Researcher: Which surface of the target does the binder cover?

Modeller: A patch made mostly of loops, with exposed hydrophobic side chains and polar groups around them, on a sidekick-1-like protein from Percomorphaceae. The binder, a 64-residue miniprotein, lays two helices across it.

Researcher: The target sequence is MDERLMLREEAPSAPPKNIVASGRTNQSIMVQWQPPPEPQLNGVLRGYVLRYRLAGLPGDYQEKNISSPETNYCLLKDLIIWTQYQIQVAAFTGAGLGVYSSPVTEYTLQGGARGTV

The starting binder is QNREIYERQLRLLREVVLRQAAKSSDPEVRRLWEEFYREMSQRIWDAMLADEAAEAARRRAAGQ

Modelled complex:
Amino acid sequence: MDERLMLREEAPSAPPKNIVASGRTNQSIMVQWQPPPEPQLNGVLRGYVLRYRLAGLPGDYQEKNISSPETNYCLLKDLIIWTQYQIQVAAFTGAGLGVYSSPVTEYTLQGGARGTV
Amino acid sequence: QNREIYERQLRLLREVVLRQAAKSSDPEVRRLWEEFYREMSQRIWDAMLADEAAEAARRRAAGQ
Repeated sequence: MDERLMLREEAPSAPPKNIVASGRTNQSIMVQWQPPPEPQLNGVLRGYVLRYRLAGLPGDYQEKNISSPETNYCLLKDLIIWTQYQIQVAAFTGAGLGVYSSPVTEYTLQGGARGTV
Repeated sequence: QNREIYERQLRLLREVVLRQAAKSSDPEVRRLWEEFYREMSQRIWDAMLADEAAEAARRRAAGQ
């Protein structure tokens, strides 16, 4: 297919970079990242999908859709106290969802007093 | 108060475990989720008791 006629948009072939997760409260984890490298976007960046689940357990992922290409953070809420989650992020274009990052793991904070200072 | 926070945590834990157990027909997977439930229930109770102990200690230090 000749790109002069119509460029074919594809899903990103690289994941978001520099993913950092940090426990914020005993029920939440803040996740931050950078977009995929531009050569591997393969289309117009439209947003991200985070998936997360309890680390070390066989279970389905929960997902958070971020339909904003300018947003590179997400606060995961309603999590279990003092529990390790694994988190992955993928970018998407009009052609679909790209590859997920390697998992990052992080704990929610422990101790209930953190929220009652 | 803090008790309500821990009650919500226990409810969330139960909901997560039941949802995940319902999705698997493998008995070993169900056992892993049950062990997780038991373990995390204990952690939530311990956190609540630690909060109550810390609150009691603060009241004693304040002259109560």

Modeller: Every structure here, and every gain, loss or tie, is a computational estimate rather than a measurement. Each candidate is compared with the reference, the best design up to that point.

Researcher: What happens on changing the binder's aspartate 51 to alanine?

Modeller: The predicted effect is neutral. Asp51, on the second helix, lies against the target's Gly112 and Ala113 and hydrogen-bonds to the Ala113 backbone. Alanine cannot make that bond, and the candidate's placement is uncertain, but the tie suggests the bond matters little. The reference stays.

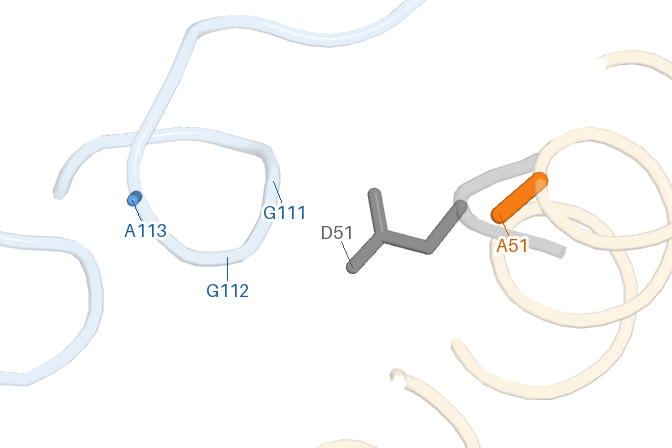
Aspartate 51 to alanine near the target's Gly111, Gly112 and Ala113, with the old side chain gray, the new one orange and target residues blue. Throughout, dashed lines are the polar contacts of just the one model drawn; some don't hold up in repeat predictions, and the text doesn't count them.

Researcher: And tyrosine 6 to glutamine?

Modeller: It ranks about the same and is not kept. Tyr6, on the first helix, rests on the target's Gly112 and hydrogen-bonds to its backbone. Glutamine's position is unresolved, but the ring seems dispensable.

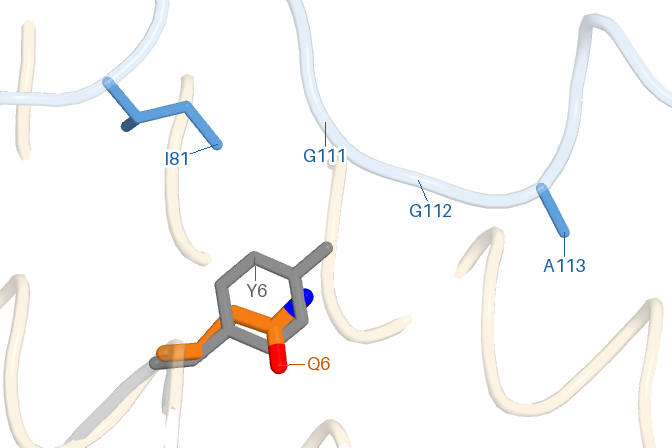
Tyrosine 6 to glutamine, with the target's Ile81 and Gly111 to Ala113.

Researcher: What about leucine 13 to tyrosine with valine 16 to asparagine?

Modeller: The pair ranks worse. On the first helix, Val16 presses against the target's Ile80, while Leu13 only grazes it. The candidate has no reliable placement. Polar asparagine may suit isoleucine poorly, or tyrosine may crowd the site; the two cannot be separated.

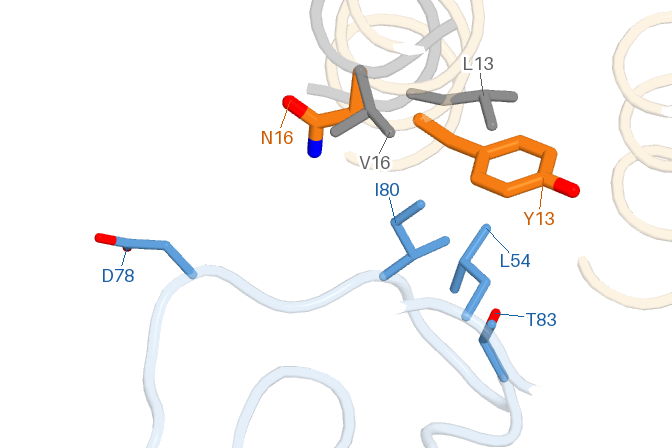
Leucine 13 to tyrosine and valine 16 to asparagine, with the target's Leu54, Asp78, Ile80 and Thr83.

Researcher: Asparagine 2 to aspartate?

Modeller: This is predicted to be tolerated, without gain. Neither residue, at the start of the first helix, keeps contact with the target, so the added charge has no evident partner.

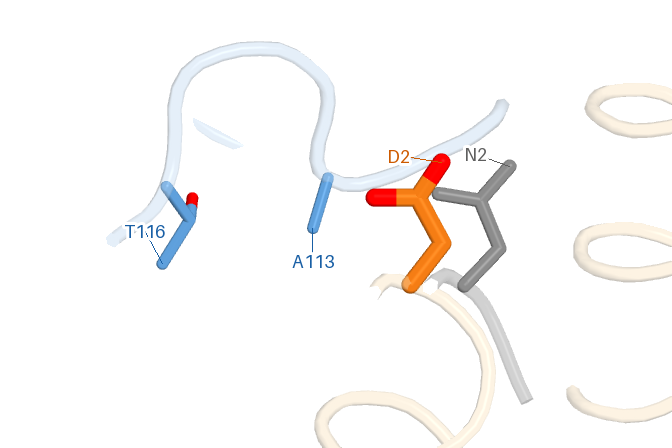
Asparagine 2 to aspartate, with the target's Ala113 and Thr116.

Researcher: And asparagine 2 to histidine?

Modeller: Computed binding stays level. This candidate's placement is unclear, but both ties fit a position outside the interface. Asn2 remains.

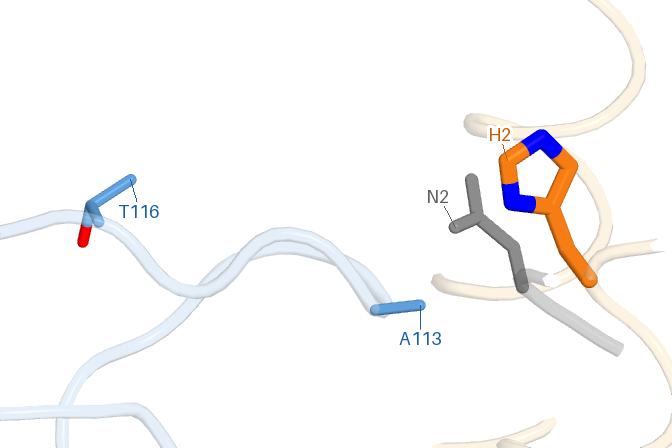
Asparagine 2 to histidine, with the target's Ala113 and Thr116.

Researcher: How does arginine 19 to glutamate fare?

Modeller: The predicted effect is positive, and this becomes the reference. Neither side chain at this first-helix position holds on to the target. Elsewhere, the binder's Gln20 settles against the target's Asp60, Lys23 stops pressing on that residue, and Trp33 loses a hydrogen bond to the backbone of the target's Pro58. These shifts do not explain the gain.

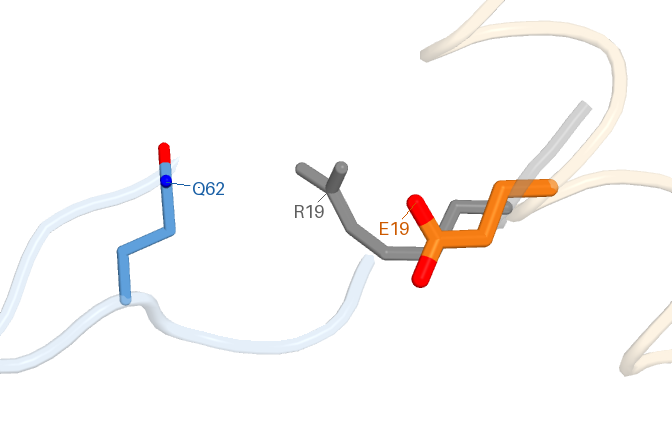
Arginine 19 to glutamate, with the target's Gln62.

Researcher: Isoleucine 5 to asparagine?

Modeller: It ranks level with the reference and is left out. Neither residue at this first-helix site engages the target steadily. The binder's Leu13 gains contact with the target's Ile80, while Gln9 loses that contact and its hydrogen bonds to the backbone of the target's Leu79 and Ile81, at no apparent net cost.

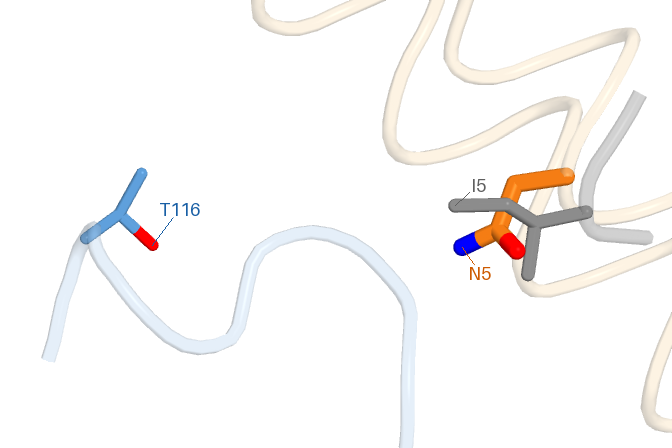
Isoleucine 5 to asparagine, with the target's Thr116.

Researcher: What does alanine 47 to leucine do?

Modeller: It is predicted to stabilize the complex, and is carried forward. Ala47, on the second helix, only brushes the target's Gly111, whereas leucine reaches Ile81 and Trp82. Covering those hydrophobic side chains plausibly explains the gain, though the binder's Gln20 eases off the target's Asp60.

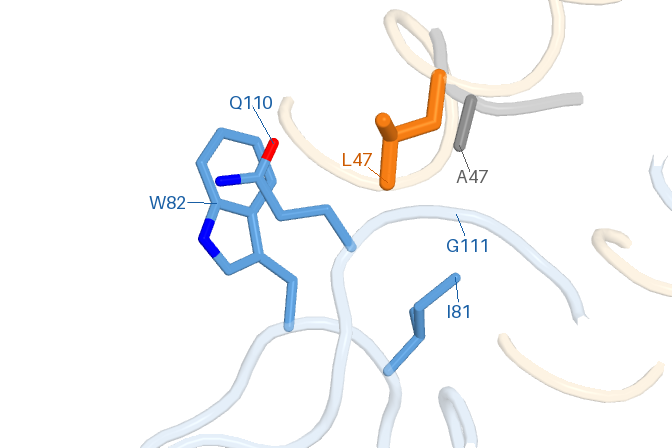
Alanine 47 to leucine, with the target's Ile81, Trp82, Gln110 and Gly111.

Researcher: Glutamine 9 to asparagine, together with lysine 23 to glutamine?

Modeller: Computed binding goes down. Gln9, on the first helix, touches the target's Gln27, Ile80 and Ile81 and hydrogen-bonds to the backbone of Leu79 and Ile81. The shorter asparagine loses Ile80 and the Leu79 bond. In the binder's loop, uncharged glutamine gives up Lys23's salt bridge to the target's Asp60.

Either loss could be responsible. New contacts from the binder's Arg8 to the target's Gln27, and from Leu12 to the target's Leu79, apparently do not compensate.

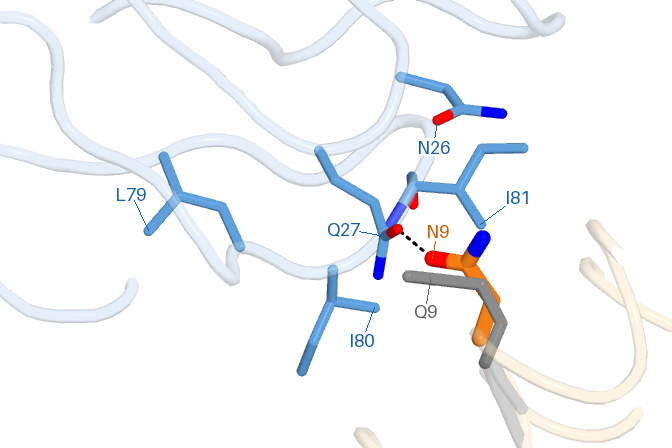
Glutamine 9 to asparagine, with the target's Asn26, Gln27, Leu79, Ile80 and Ile81.

Researcher: Phenylalanine 36 to leucine?

Modeller: That is predicted to be severely damaging. Phe36, on the second helix, sits against the target's Leu54, Leu57 and Thr83. The leucine candidate cannot be placed with confidence. Leucine is hydrophobic too, so the site probably needs the ring's size and flat shape.

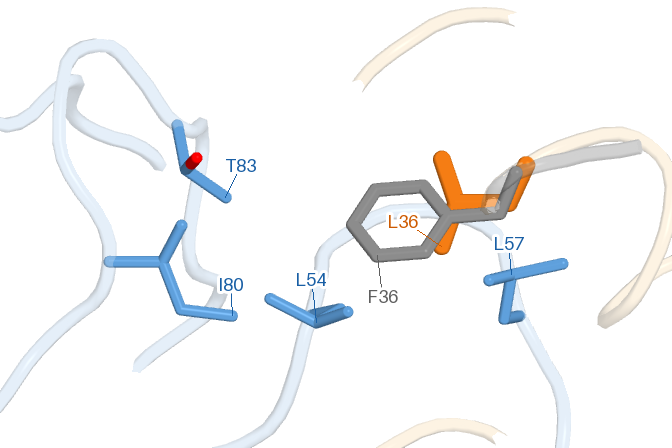
Phenylalanine 36 to leucine, with the target's Leu54, Leu57, Ile80 and Thr83.

Researcher: And leucine 12 to arginine?

Modeller: The predicted effect is negative. Leu12, on the first helix, lies on the target's Ile80; arginine leaves it and just skims Asp78, with no salt bridge. The binder's Gln9 loses Ile80 and its backbone bonds, while Leu13 picks up Ile80 and Trp33 regains its bond to the target's Pro58. Gln9 suffers similar losses in the tolerated position 5 candidate, so trading a hydrophobic contact for an unpaired charge seems the likelier cause.

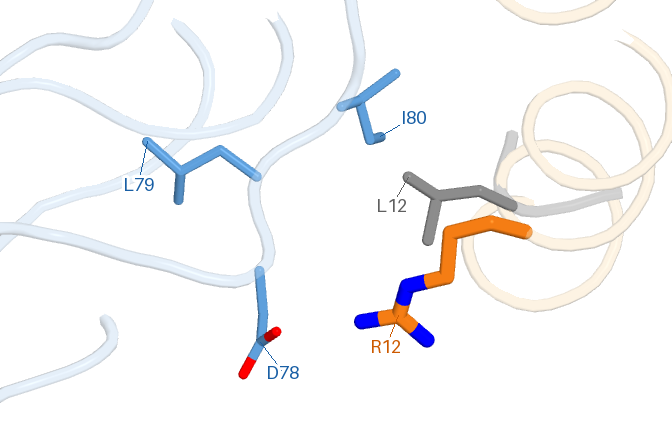
Leucine 12 to arginine, with the target's Asp78, Leu79 and Ile80.

Researcher: What about valine 16 to isoleucine?

Modeller: It ranks better and becomes the reference. Both residues contact the target's Ile80, and the extra carbon may make a snugger fit. The binder's Gln9 also gains a hydrogen bond to the target's Gln27, and Trp33 reaches the target's Gly59, while Leu32 leaves the target's Pro58.

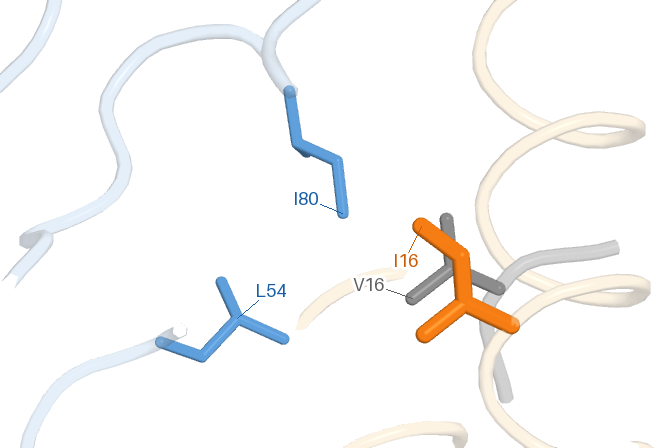
Valine 16 to isoleucine, with the target's Leu54 and Ile80.

Researcher: How does aspartate 51 to alanine do on this reference?

Modeller: The predicted effect is again neutral, and it is not adopted. Asp51 has no lasting target contact by now, nor does alanine. The binder's Gln9 loses its bond to the target's Gln27 without an evident penalty.

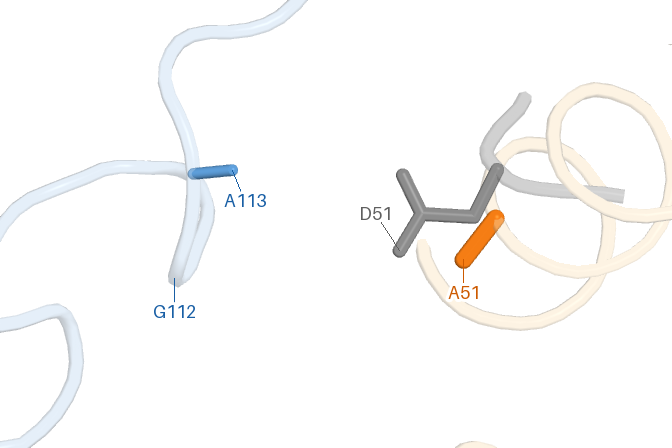
Aspartate 51 to alanine, with the target's Gly112 and Ala113.

Researcher: And phenylalanine 36 to leucine on this reference?

Modeller: Computed binding goes down sharply. The ring still covers the target's Leu54, Leu57 and Thr83, and with leucine the placement is again unreliable. The changed background does not seem to relieve the need for phenylalanine.

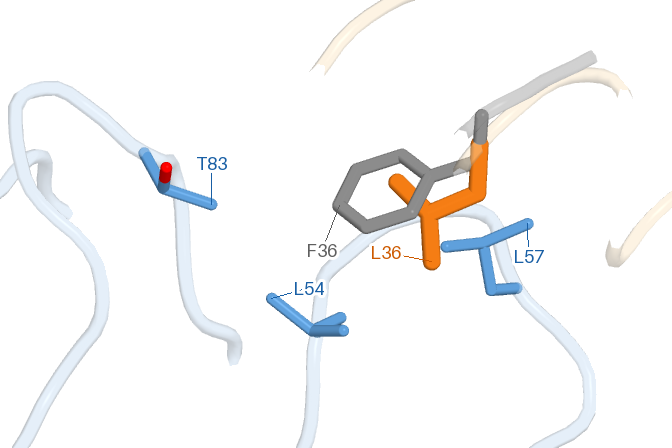
Phenylalanine 36 to leucine, laid onto the reference's pose, with the target's Leu54, Leu57 and Thr83.

Researcher: Tyrosine 37 to glutamate?

Modeller: It ranks far worse. Neither residue at this second-helix position has a steady target contact. The binder's Gln9 loses its bond to the target's Gln27, Trp33 leaves the target's Gly59, and Leu32 returns to the target's Pro58. That hardly accounts for so large a drop; perhaps tyrosine supports the binder's own fold.

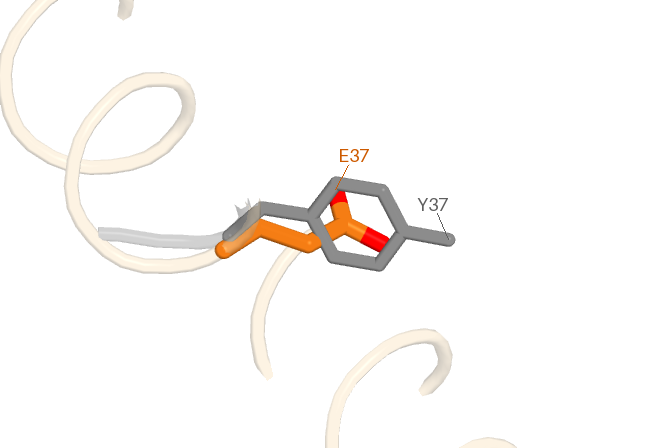
Tyrosine 37 to glutamate, with no target residue close enough to be drawn.

Researcher: Methionine 40 to valine, along with aspartate 51 to tyrosine?

Modeller: The pair is predicted to be advantageous, and both enter the reference. On the second helix, Met40 lightly touches the target's Ile80, Ile81, Trp82 and Thr83; valine does likewise, except for Trp82. Tyr51, like the aspartate, keeps no target contact. The contacts leave the gain unexplained, and neither change can be credited alone.

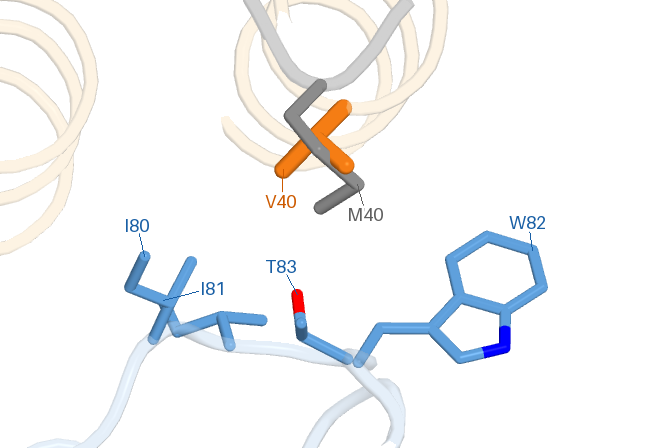
Methionine 40 to valine, with the target's Ile80, Ile81, Trp82 and Thr83.

Researcher: Tryptophan 33 to isoleucine?

Modeller: This is predicted to destabilize the complex greatly. Trp33, on the second helix, spans the target's Leu54, Leu57, Pro58 and Gly59. Isoleucine reaches only Leu57 and Pro58, and the binder shifts. Its Leu12, Ile16 and Gln20 gain contacts with the target's Ile80, Leu54 and Leu57 respectively, but Gln20 loses a hydrogen bond to the target's Asp60 and Phe36 leaves the target's Thr83. The broad ring probably sets how the binder sits.

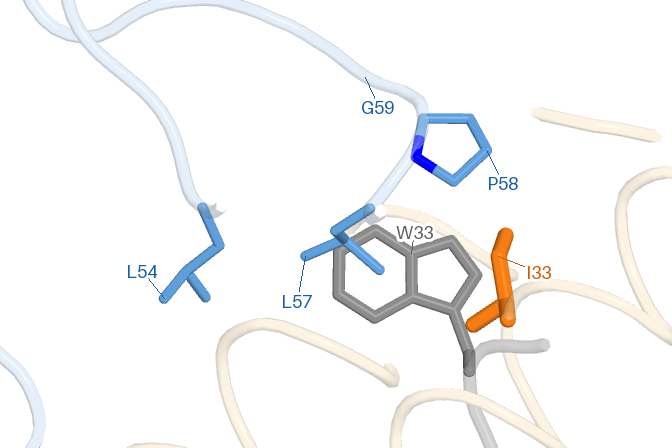
Tryptophan 33 to isoleucine, with the target's Leu54, Leu57, Pro58 and Gly59.

Researcher: Arginine 43 to leucine?

Modeller: The predicted effect is strongly negative. Arg43, on the second helix, lies along the target's Trp82 and hydrogen-bonds to its backbone. The candidate has no dependable placement. Leucine is shorter and its side chain cannot donate that bond, which may explain the loss.

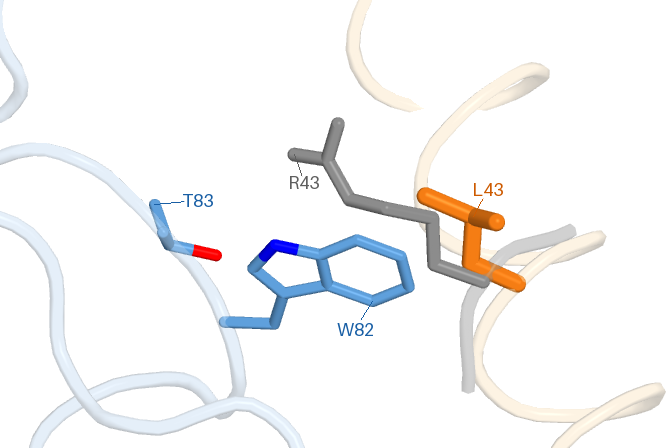
Arginine 43 to leucine, laid onto the reference's pose, with the target's Trp82 and Thr83.

Researcher: And glutamine 9 to alanine?

Modeller: Computed binding goes down steeply. Gln9 hydrogen-bonds to the target's Gln27 and to the backbone of Leu79 and Ile81, while touching Ile80 and Ile81. Alanine lacks both the amide and the reach, and the placement becomes uncertain. Other candidates lose some of these contacts without penalty, but removing nearly the whole side chain seems too much.

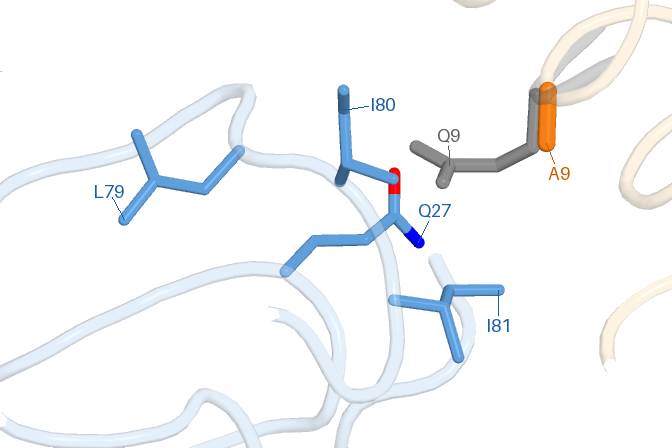
Glutamine 9 to alanine, laid onto the reference's pose, with the target's Gln27, Leu79, Ile80 and Ile81.

Researcher: Which design comes out best overall?

Modeller: The one carrying arginine 19 to glutamate, alanine 47 to leucine, valine 16 to isoleucine, methionine 40 to valine and aspartate 51 to tyrosine. It ranks far better than the start, with a confidently predicted interface in which Leu47 now rests on the target's Gln110 and Tyr6 on the target's Ile81.

Its sequence is QNREIYERQLRLLREIVLEQAAKSSDPEVRRLWEEFYREVSQRIWDLMLAYEAAEAARRRAAGQ

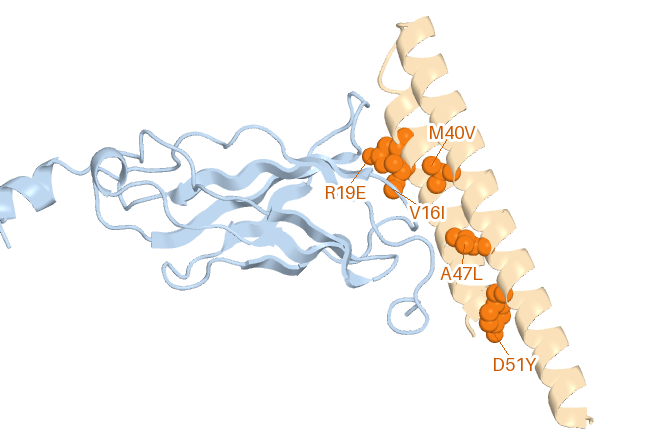
The whole final complex, with the target pale blue, the binder pale orange and the side chains that differ from the start as orange spheres.

Researcher: So what does this target want from a binder?

Modeller: The predictions favor large aromatics at binder positions 33 and 36, over the target's Leu54 and Leu57, with isoleucine at 16 against Ile80 and leucine at 47 near Ile81, Trp82 and Gln110. They also favor long polar side chains that reach the target's backbone: glutamine at 9 for Leu79 and Ile81, and arginine at 43 for Trp82. The binder's Gln20 and Lys23 pair with the target's Asp60, though neither is tested alone.

Binder positions 2, 5, 6 and 51 appear permissive. The predictions argue against shrinking 9, 33 or 36, and against leucine at 43, arginine at 12 or glutamate at 37, even though that last position has no steady contact with the target.